The starting design is a 94-residue helical minibinder that lays its third and fourth helices against a YlxR domain-containing protein from Synergistales.

Target: MMRRRPRTCVGCREESPKREMLRIARNAAGEVSVDPSGRLPGRGAYVCLKEECILSARKRDALSKALRVKVDAGVYDTLLGMAAEAEGGEEKGQ

Starting binder: NRRRRFERVFQRFIKDIERLARKYYKKGGKEYRVVLRIIRRIKRIFRKIPVSARLFIRILRVFRRNRRYLPNKDFRRELRQTKRNFYIRMANAQ

In silico complex, binder last:
């Protein structure tokens, strides 16, 4: 018995990972946005908020392929900044 | 045009950090002065380095190097959210 698959990271290809994924949305006008709420209308693509996944997605330009629109390299750069902050900002007690 | 969007997002980031400093720290106090030095350093970085992964990593390093001088957990939590919002807005200004 097969069910519809939930969200898959375009970087690592893992289905429904336990870590945070960010949704990147493309609206009807072709505008690309980072969508932390997951509620923006339009086609969505997901990438783990993890450096390895974002670097893999950038190398293959996986967001552009998934959204069928060219995603600016600056979007990947900002996602890398967010991932670095999330990973480094997890230092507790120190 | 794109540069102006980046500048507006960055200025909002600075204003938010200044507001947090006033919320948590006494004017003229040691921690308040640390936050002001962080602001001066990240303003310099933003002027010198084009928007890129390198820019964001350099900004993150300034916060990391100063983390131990700003131990308040609530300040750190709000600052983390402020940084996350900055990255999202920068991505959306692309």
């Amino acid at each position: 018995m097969m069910r519809r698959r939930p969200r898959t990271c375009v970087g690592c290809r893992e289905e429904s990972p336990k870590r945070e994924m960010l949704r990147i949305a493309r609206n009807a006008a072709g505008e690309v946005s980072v969508d932390p709420s997951g509620r923006l209308p339009g086609r969505g693509a997901y990438v783990c908020l993890k450096e390895e996944c974002i670097l893999s997605a950038r190398k293959r330009d996986a967001l552009s392929k998934a959204l069928r629109v060219k995603v600016d390299a600056g979007v990947y750069d900002t996602l890398l900044g967010m991932a670095a902050e999330a990973e480094g900002g997890e230092e507790k007690g120190q | 045009n794109r540069r102006r969007r980046f500048e507006r997002v960055f200025q909002r980031f600075i204003k938010d950090i200044e507001r947090l400093a006033r919320k948590y720290y006494k004017k003229g106090g040691k921690e308040y002065r640390v936050v002001l030095r962080i602001i001066r350093r990240i303003k310099r970085i933003f002027r010198k380095i084009p928007v890129s992964a390198r820019l964001f990593i350099r900004i993150l390093r300034v916060f990391r190097r100063n983390r131990r001088y700003l131990p308040n957990k609530d300040f750190r939590r709000e600052l983390r959210q402020t940084k996350r919002n900055f990255y999202i807005r920068m991505a959306n200004a692309q």

Binder Ala53, Phe56, Leu60 and Tyr87 line the target helix that carries Asp77 through Glu85, while binder Ile88, Ala91 and Asn92 reach a strand at target Val34. Around them, binder Arg2, Lys83 and Arg84 form salt bridges with target Asp72, Glu85 and Glu20, respectively. All structures and binding changes here are computed, not measured.

For the variant with binder arginine 80 to isoleucine, methionine 90 to threonine and glutamine 94 to histidine, binding probably deteriorates sharply from the start. Gln94 originally rests against target Asp72, Gly74 and Val75, while the other two only graze the surface. The variant has no reliable pose, so its new contacts are unknown.

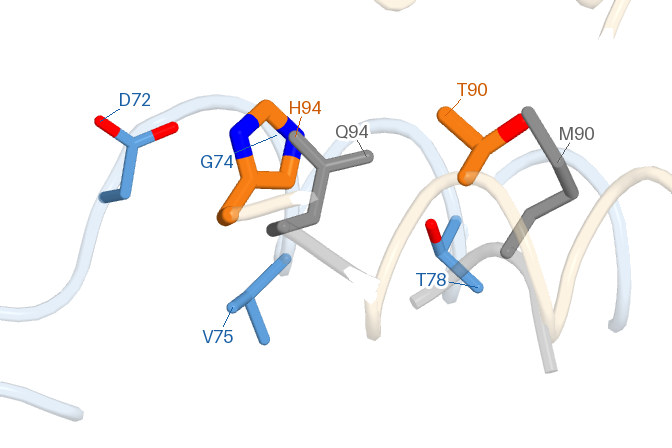
Glutamine 94 to histidine and methionine 90 to threonine near target Asp72, Gly74, Val75 and Thr78, with old side chains gray, new ones orange and target residues blue. These views use one predicted model apiece and draw its polar contacts as dashes; the description keeps to bonds found in a majority of the models.

Changing leucine 60 to phenylalanine, alanine 91 to lysine and asparagine 92 to leucine is likely a major setback. The model cannot place this binder with confidence. Lysine may crowd the space Ala91 occupies against target Val34 and Thr78, and leucine's side chain cannot replace Asn92's hydrogen bond to the target backbone.

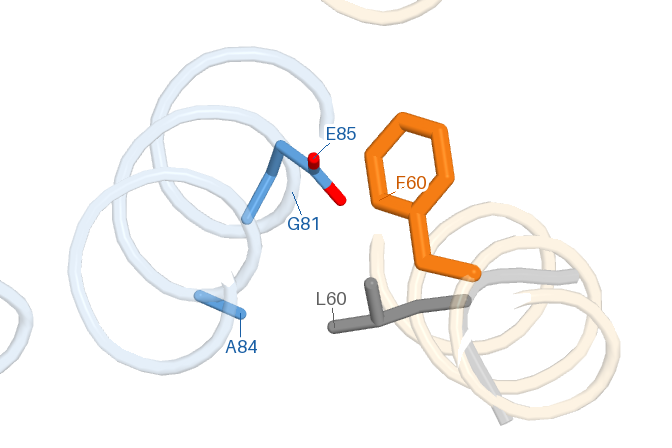
Leucine 60 to phenylalanine, overlaid on the earlier pose, with target Gly81, Ala84 and Glu85.

Per the model, binding after serine 52 to threonine, phenylalanine 56 to tyrosine and threonine 82 to valine moves steeply upward. Tyr56 keeps the ring against target Asp77 and Thr78, reaches Gly81 and hydrogen bonds to Thr78. Binder Ala53, Arg64 and Tyr87 also gain packing. With positions 52 and 82 making little or no contact, tyrosine is the plausible contributor, though it is not isolated. All three enter the running best.

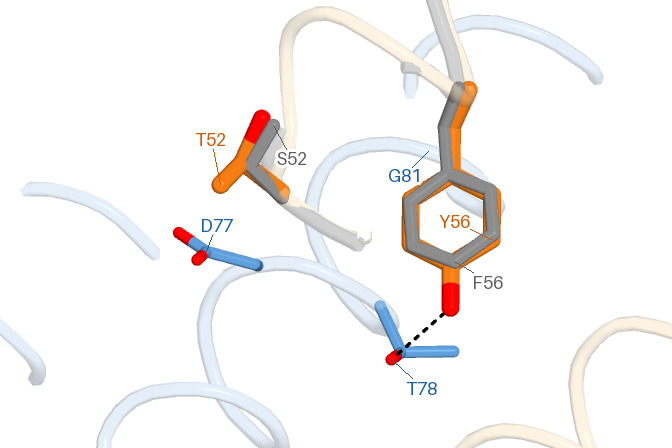
Phenylalanine 56 to tyrosine and serine 52 to threonine with target Asp77, Thr78 and Gly81.

In this model, arginine 84 to aspartate with asparagine 92 to serine appears to leave the binder far worse at binding the target. No dependable pose emerges. Arg84 pairs with target Glu20, so aspartate may turn attraction into repulsion, while serine may be too short to reach the target strand.

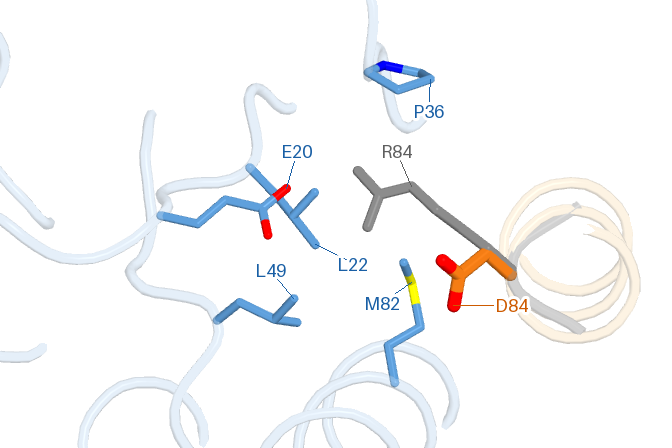
Arginine 84 to aspartate, overlaid on the earlier pose, near target Glu20 and Met82.

What arginine 64 to serine, tyrosine 87 to histidine and methionine 90 to histidine do to predicted binding is reduce it greatly. Tyr87 covers target Thr78, Gly81, Met82 and Glu85. A smaller, more polar ring may suit that patch poorly, but the new placement is too uncertain to tell.

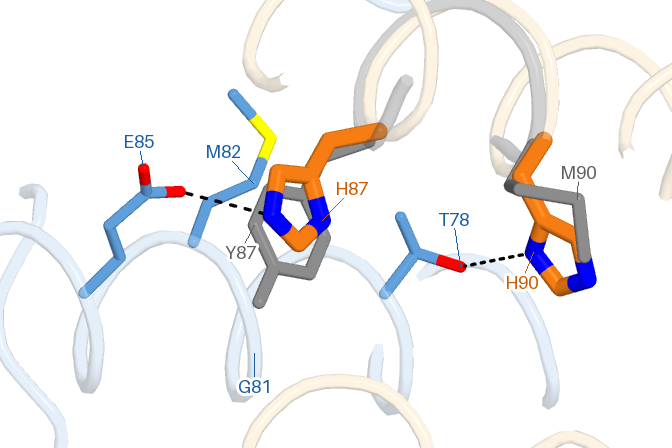
Tyrosine 87 to histidine and methionine 90 to histidine with target Thr78, Gly81, Met82 and Glu85.

Provided arginine 2 to lysine, arginine 64 to lysine and lysine 83 to methionine are present, the binder's hold is expected to loosen. Lys2 preserves the salt bridge to target Asp72. Lys64, however, loses arginine's hydrogen bond to the backbone of target Ala84, and uncharged Met83 gives up the salt bridge to target Glu85.

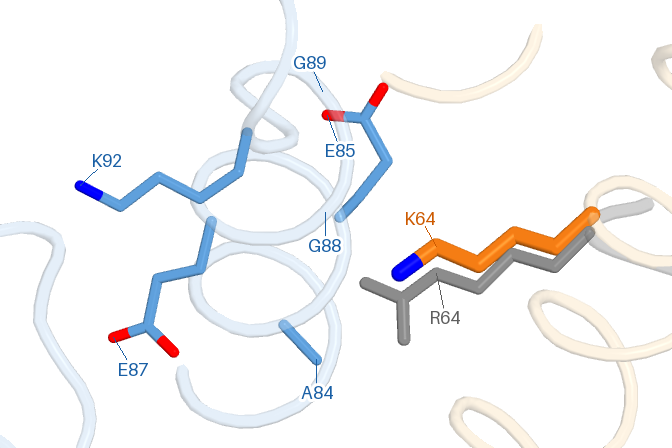
Arginine 64 to lysine near target Ala84 and Gly88.

For the variant with arginine 2 to lysine, arginine 64 to lysine and tyrosine 87 to phenylalanine, binding probably improves. Lys2 still pairs with target Asp72, Lys64 makes no lasting contact, and Phe87 stays on target Thr78, Gly81 and Met82 while leaving Glu85. The previous variant shares both new lysines, so the difference lies in keeping Lys83, gaining Phe87, or both. This becomes the running best.

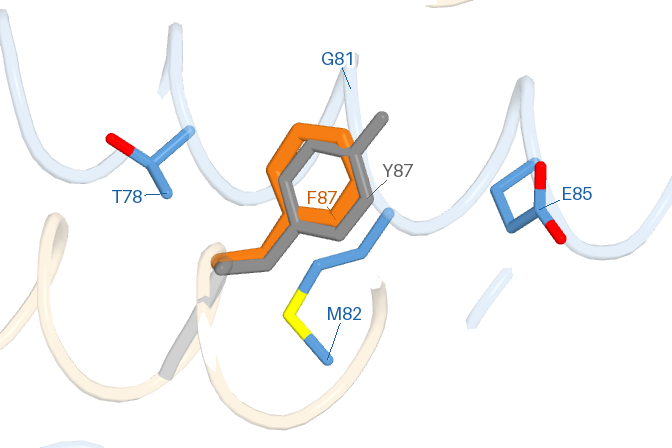
Tyrosine 87 to phenylalanine with target Thr78, Gly81, Met82 and Glu85.

Valine 51 to lysine with arginine 58 to lysine is likely an improvement. Position 51 only brushes target Asp77 before and after, and position 58 stays off the interface. The backbone of binder Ala53 gains a hydrogen bond to target Asp77, while target Thr78 loses its hydrogen bond from Tyr56 and its packing with Phe87. Extra positive charge near an acidic surface may help, though the contacts don't settle it. Both mutations carry forward.

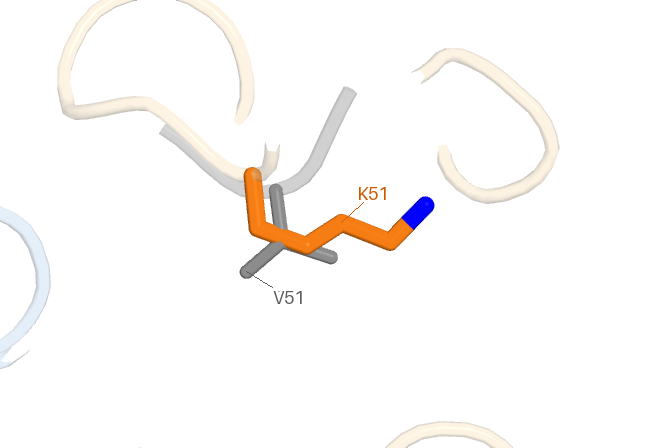
Valine 51 to lysine, with no target residue near enough to draw.

Per the model, binding after arginine 67 to leucine, lysine 83 to histidine and phenylalanine 87 to isoleucine moves far downward, with no trustworthy pose. Possible reasons are the loss of positive charges beside target Glu91 and Glu85, and of a flat ring over target Gly81.

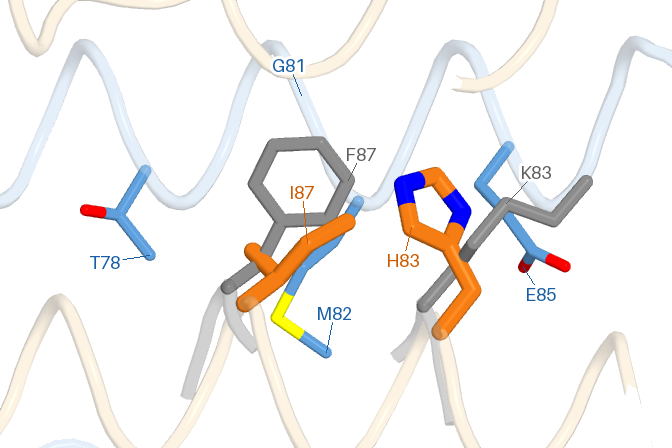
Phenylalanine 87 to isoleucine and lysine 83 to histidine near target Gly81, Met82 and Glu85.

In this model, lysine 83 to methionine with isoleucine 88 to valine appears to leave the binder worse at binding. Met83 still leans on target Glu85 but cannot pair with its charge. Val88 keeps isoleucine's contacts with target Val34, Pro36 and Met82, though it may fill that hydrophobic patch less fully.

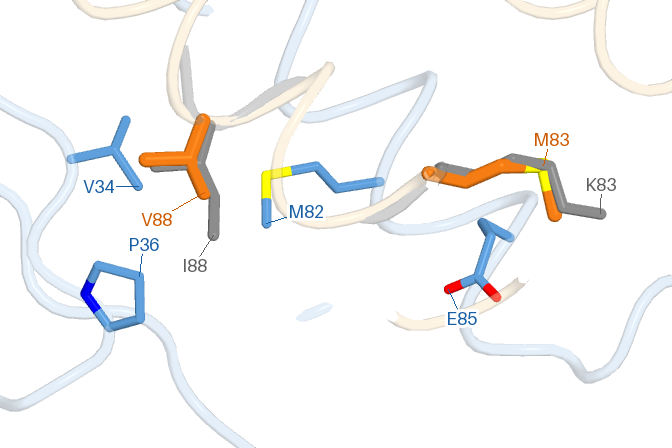
Isoleucine 88 to valine and lysine 83 to methionine with target Val34, Pro36, Met82 and Glu85.

What leucine 60 to tyrosine, asparagine 92 to methionine and glutamine 94 to leucine do to modelled binding is reduce it severely. The pose is unresolved. As earlier, a ring replaces Leu60 against target Ala84 and Glu85 just as Asn92 loses its amide, so crowding and lost hydrogen bonding cannot be told apart.

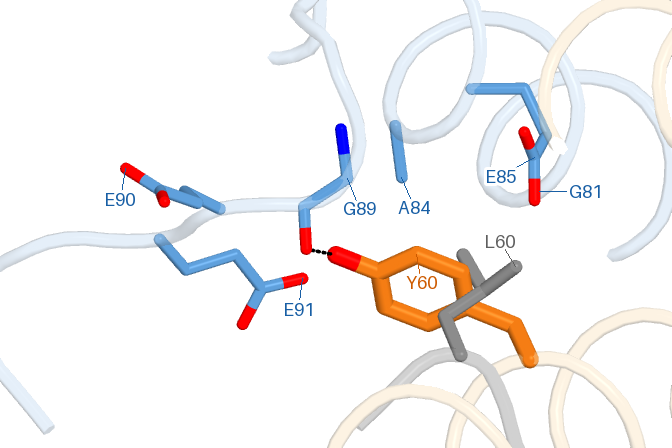
Leucine 60 to tyrosine near target Gly81, Ala84 and Glu85.

With binder arginine 3 to leucine, arginine 12 to glutamine and valine 34 to threonine present, the grip on the target is predicted to hold about steady. None of these positions makes lasting contact before or after, although binder Ala91 loses its packing against target Val34. The running best stays as it is.

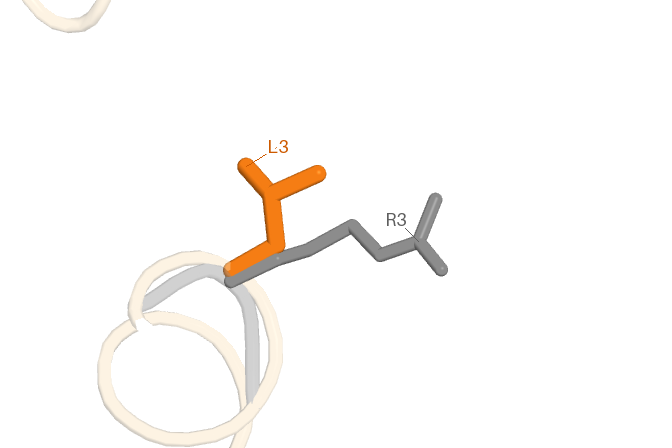
Arginine 3 to leucine, with no target residue near enough to draw.

For the variant with arginine 76 to lysine, isoleucine 88 to tyrosine and glutamine 94 to isoleucine, binding probably deteriorates greatly. Position 76 remains out of contact and the other two keep their target neighbors, so the contacts explain little. Binder Arg84 does come off target Met82, perhaps displaced by the bulkier Tyr88.

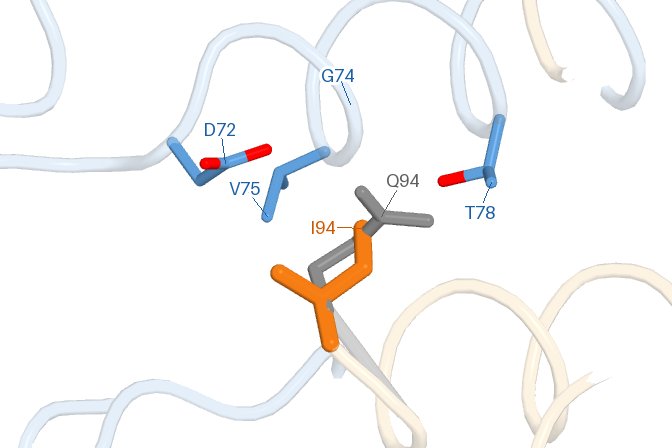
Glutamine 94 to isoleucine with target Asp72, Gly74, Val75 and Thr78.

Combining alanine 53 to threonine, arginine 80 to tyrosine and phenylalanine 87 to asparagine is likely a large setback, leaving no convincing pose. Branched threonine may not fit where Ala53 meets target Asp77 and Leu80. The other mutations remove a positive charge beside target Glu90 and the nonpolar cover over target Gly81 and Met82.

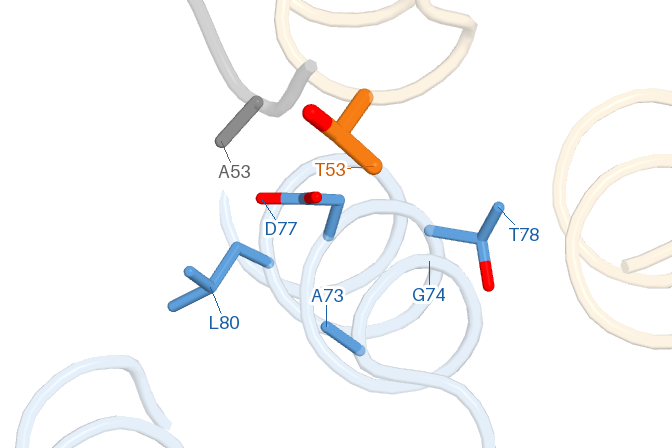
Alanine 53 to threonine, overlaid on the earlier pose, near target Asp77 and Leu80.

Per the model, binding after alanine 53 to proline, arginine 84 to glutamine and methionine 90 to isoleucine moves sharply downward. Without a credible pose, chemistry is the only guide. Proline lacks the backbone NH that presumably bonds to target Asp77, and glutamine cannot form a salt bridge with target Glu20.

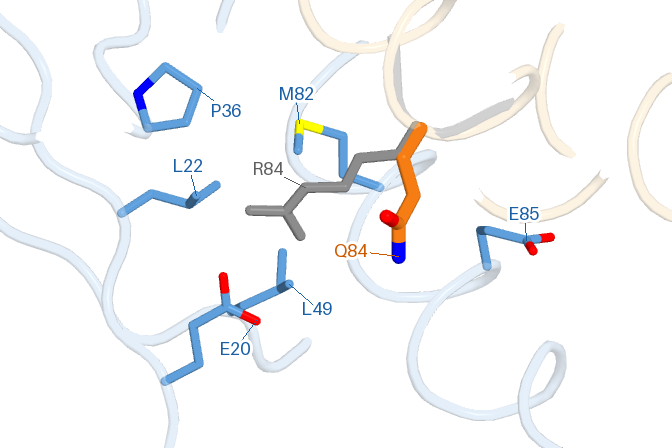
Arginine 84 to glutamine, overlaid on the earlier pose, near target Glu20 and Met82.

In this model, arginine 3 to leucine with lysine 83 to methionine appears to leave the binder much worse at binding. Position 83 goes from a salt bridge to a glancing contact with target Glu85, and binder Arg84 leaves target Met82. Leu3 makes no steady contact and also appears in the neutral variant, so suspicion falls on Met83, though the size of the drop is unexplained.

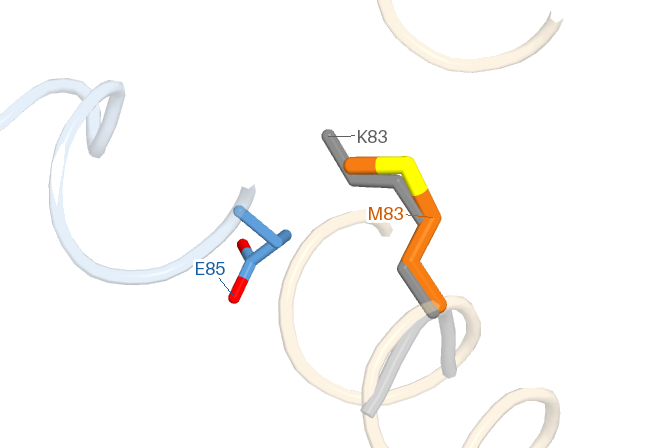
Lysine 83 to methionine with target Glu85.

What lysine 51 to arginine, phenylalanine 87 to leucine and isoleucine 88 to valine do to computed binding is reduce it. Position 51 still skims target Asp77, and binder Leu60 shifts from target Ala84 to Gly81. Leu87 and Val88 retain their partners around target Met82, so the cost may be looser packing by smaller side chains.

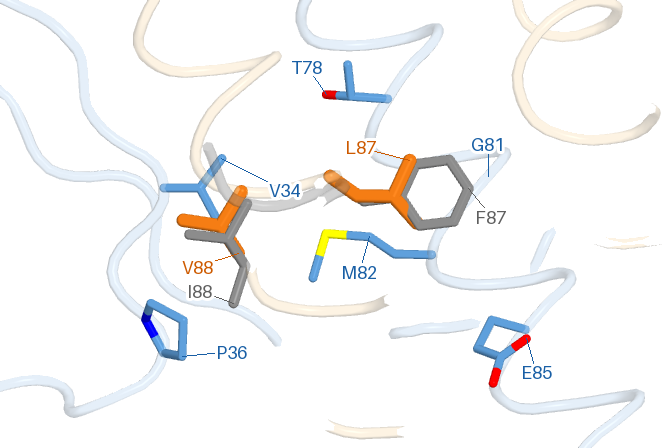
Isoleucine 88 to valine and phenylalanine 87 to leucine near target Val34, Pro36, Gly81 and Met82.

The best design overall carries Lys2, Lys51, Thr52, Tyr56, Lys58, Lys64, Val82 and Phe87. It has a confidently modelled interface and is predicted to bind far better than the start.

Final binder: NKRRRFERVFQRFIKDIERLARKYYKKGGKEYRVVLRIIRRIKRIFRKIPKTARLYIKILRVFKRNRRYLPNKDFRRELRQVKRNFFIRMANAQ

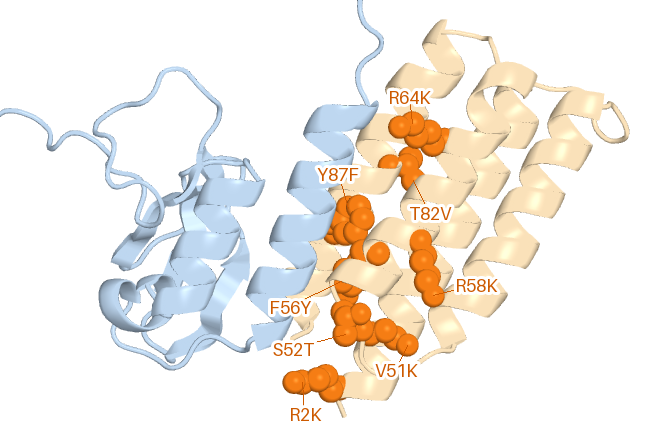
The final complex, with the target pale blue, the binder pale orange and side chains that differ from the start as orange spheres.

The predictions favor a snug, largely nonpolar center. On the binder, that means tyrosine at 56 against target Asp77 and Thr78, phenylalanine at 87 over target Gly81 and Met82, and isoleucine at 88 against target Val34, Pro36 and Met82. They also favor keeping the binder's small Ala53 and Ala91, aliphatic Leu60, and polar Asn92 and Gln94.

Around that center, they favor positive side chains facing the target's acids: binder Lys83 to Glu85, Arg84 to Glu20, and lysine or arginine at 2 to Asp72. Designs fare worse in the model when they lose the positive charge at 83 or 84, shrink the ring at 87 or make it aliphatic, resize 88, or add bulk at 53, 60 or 91. Because every mutation arrives with others, these preferences are inferences, with the strongest case for keeping Lys83.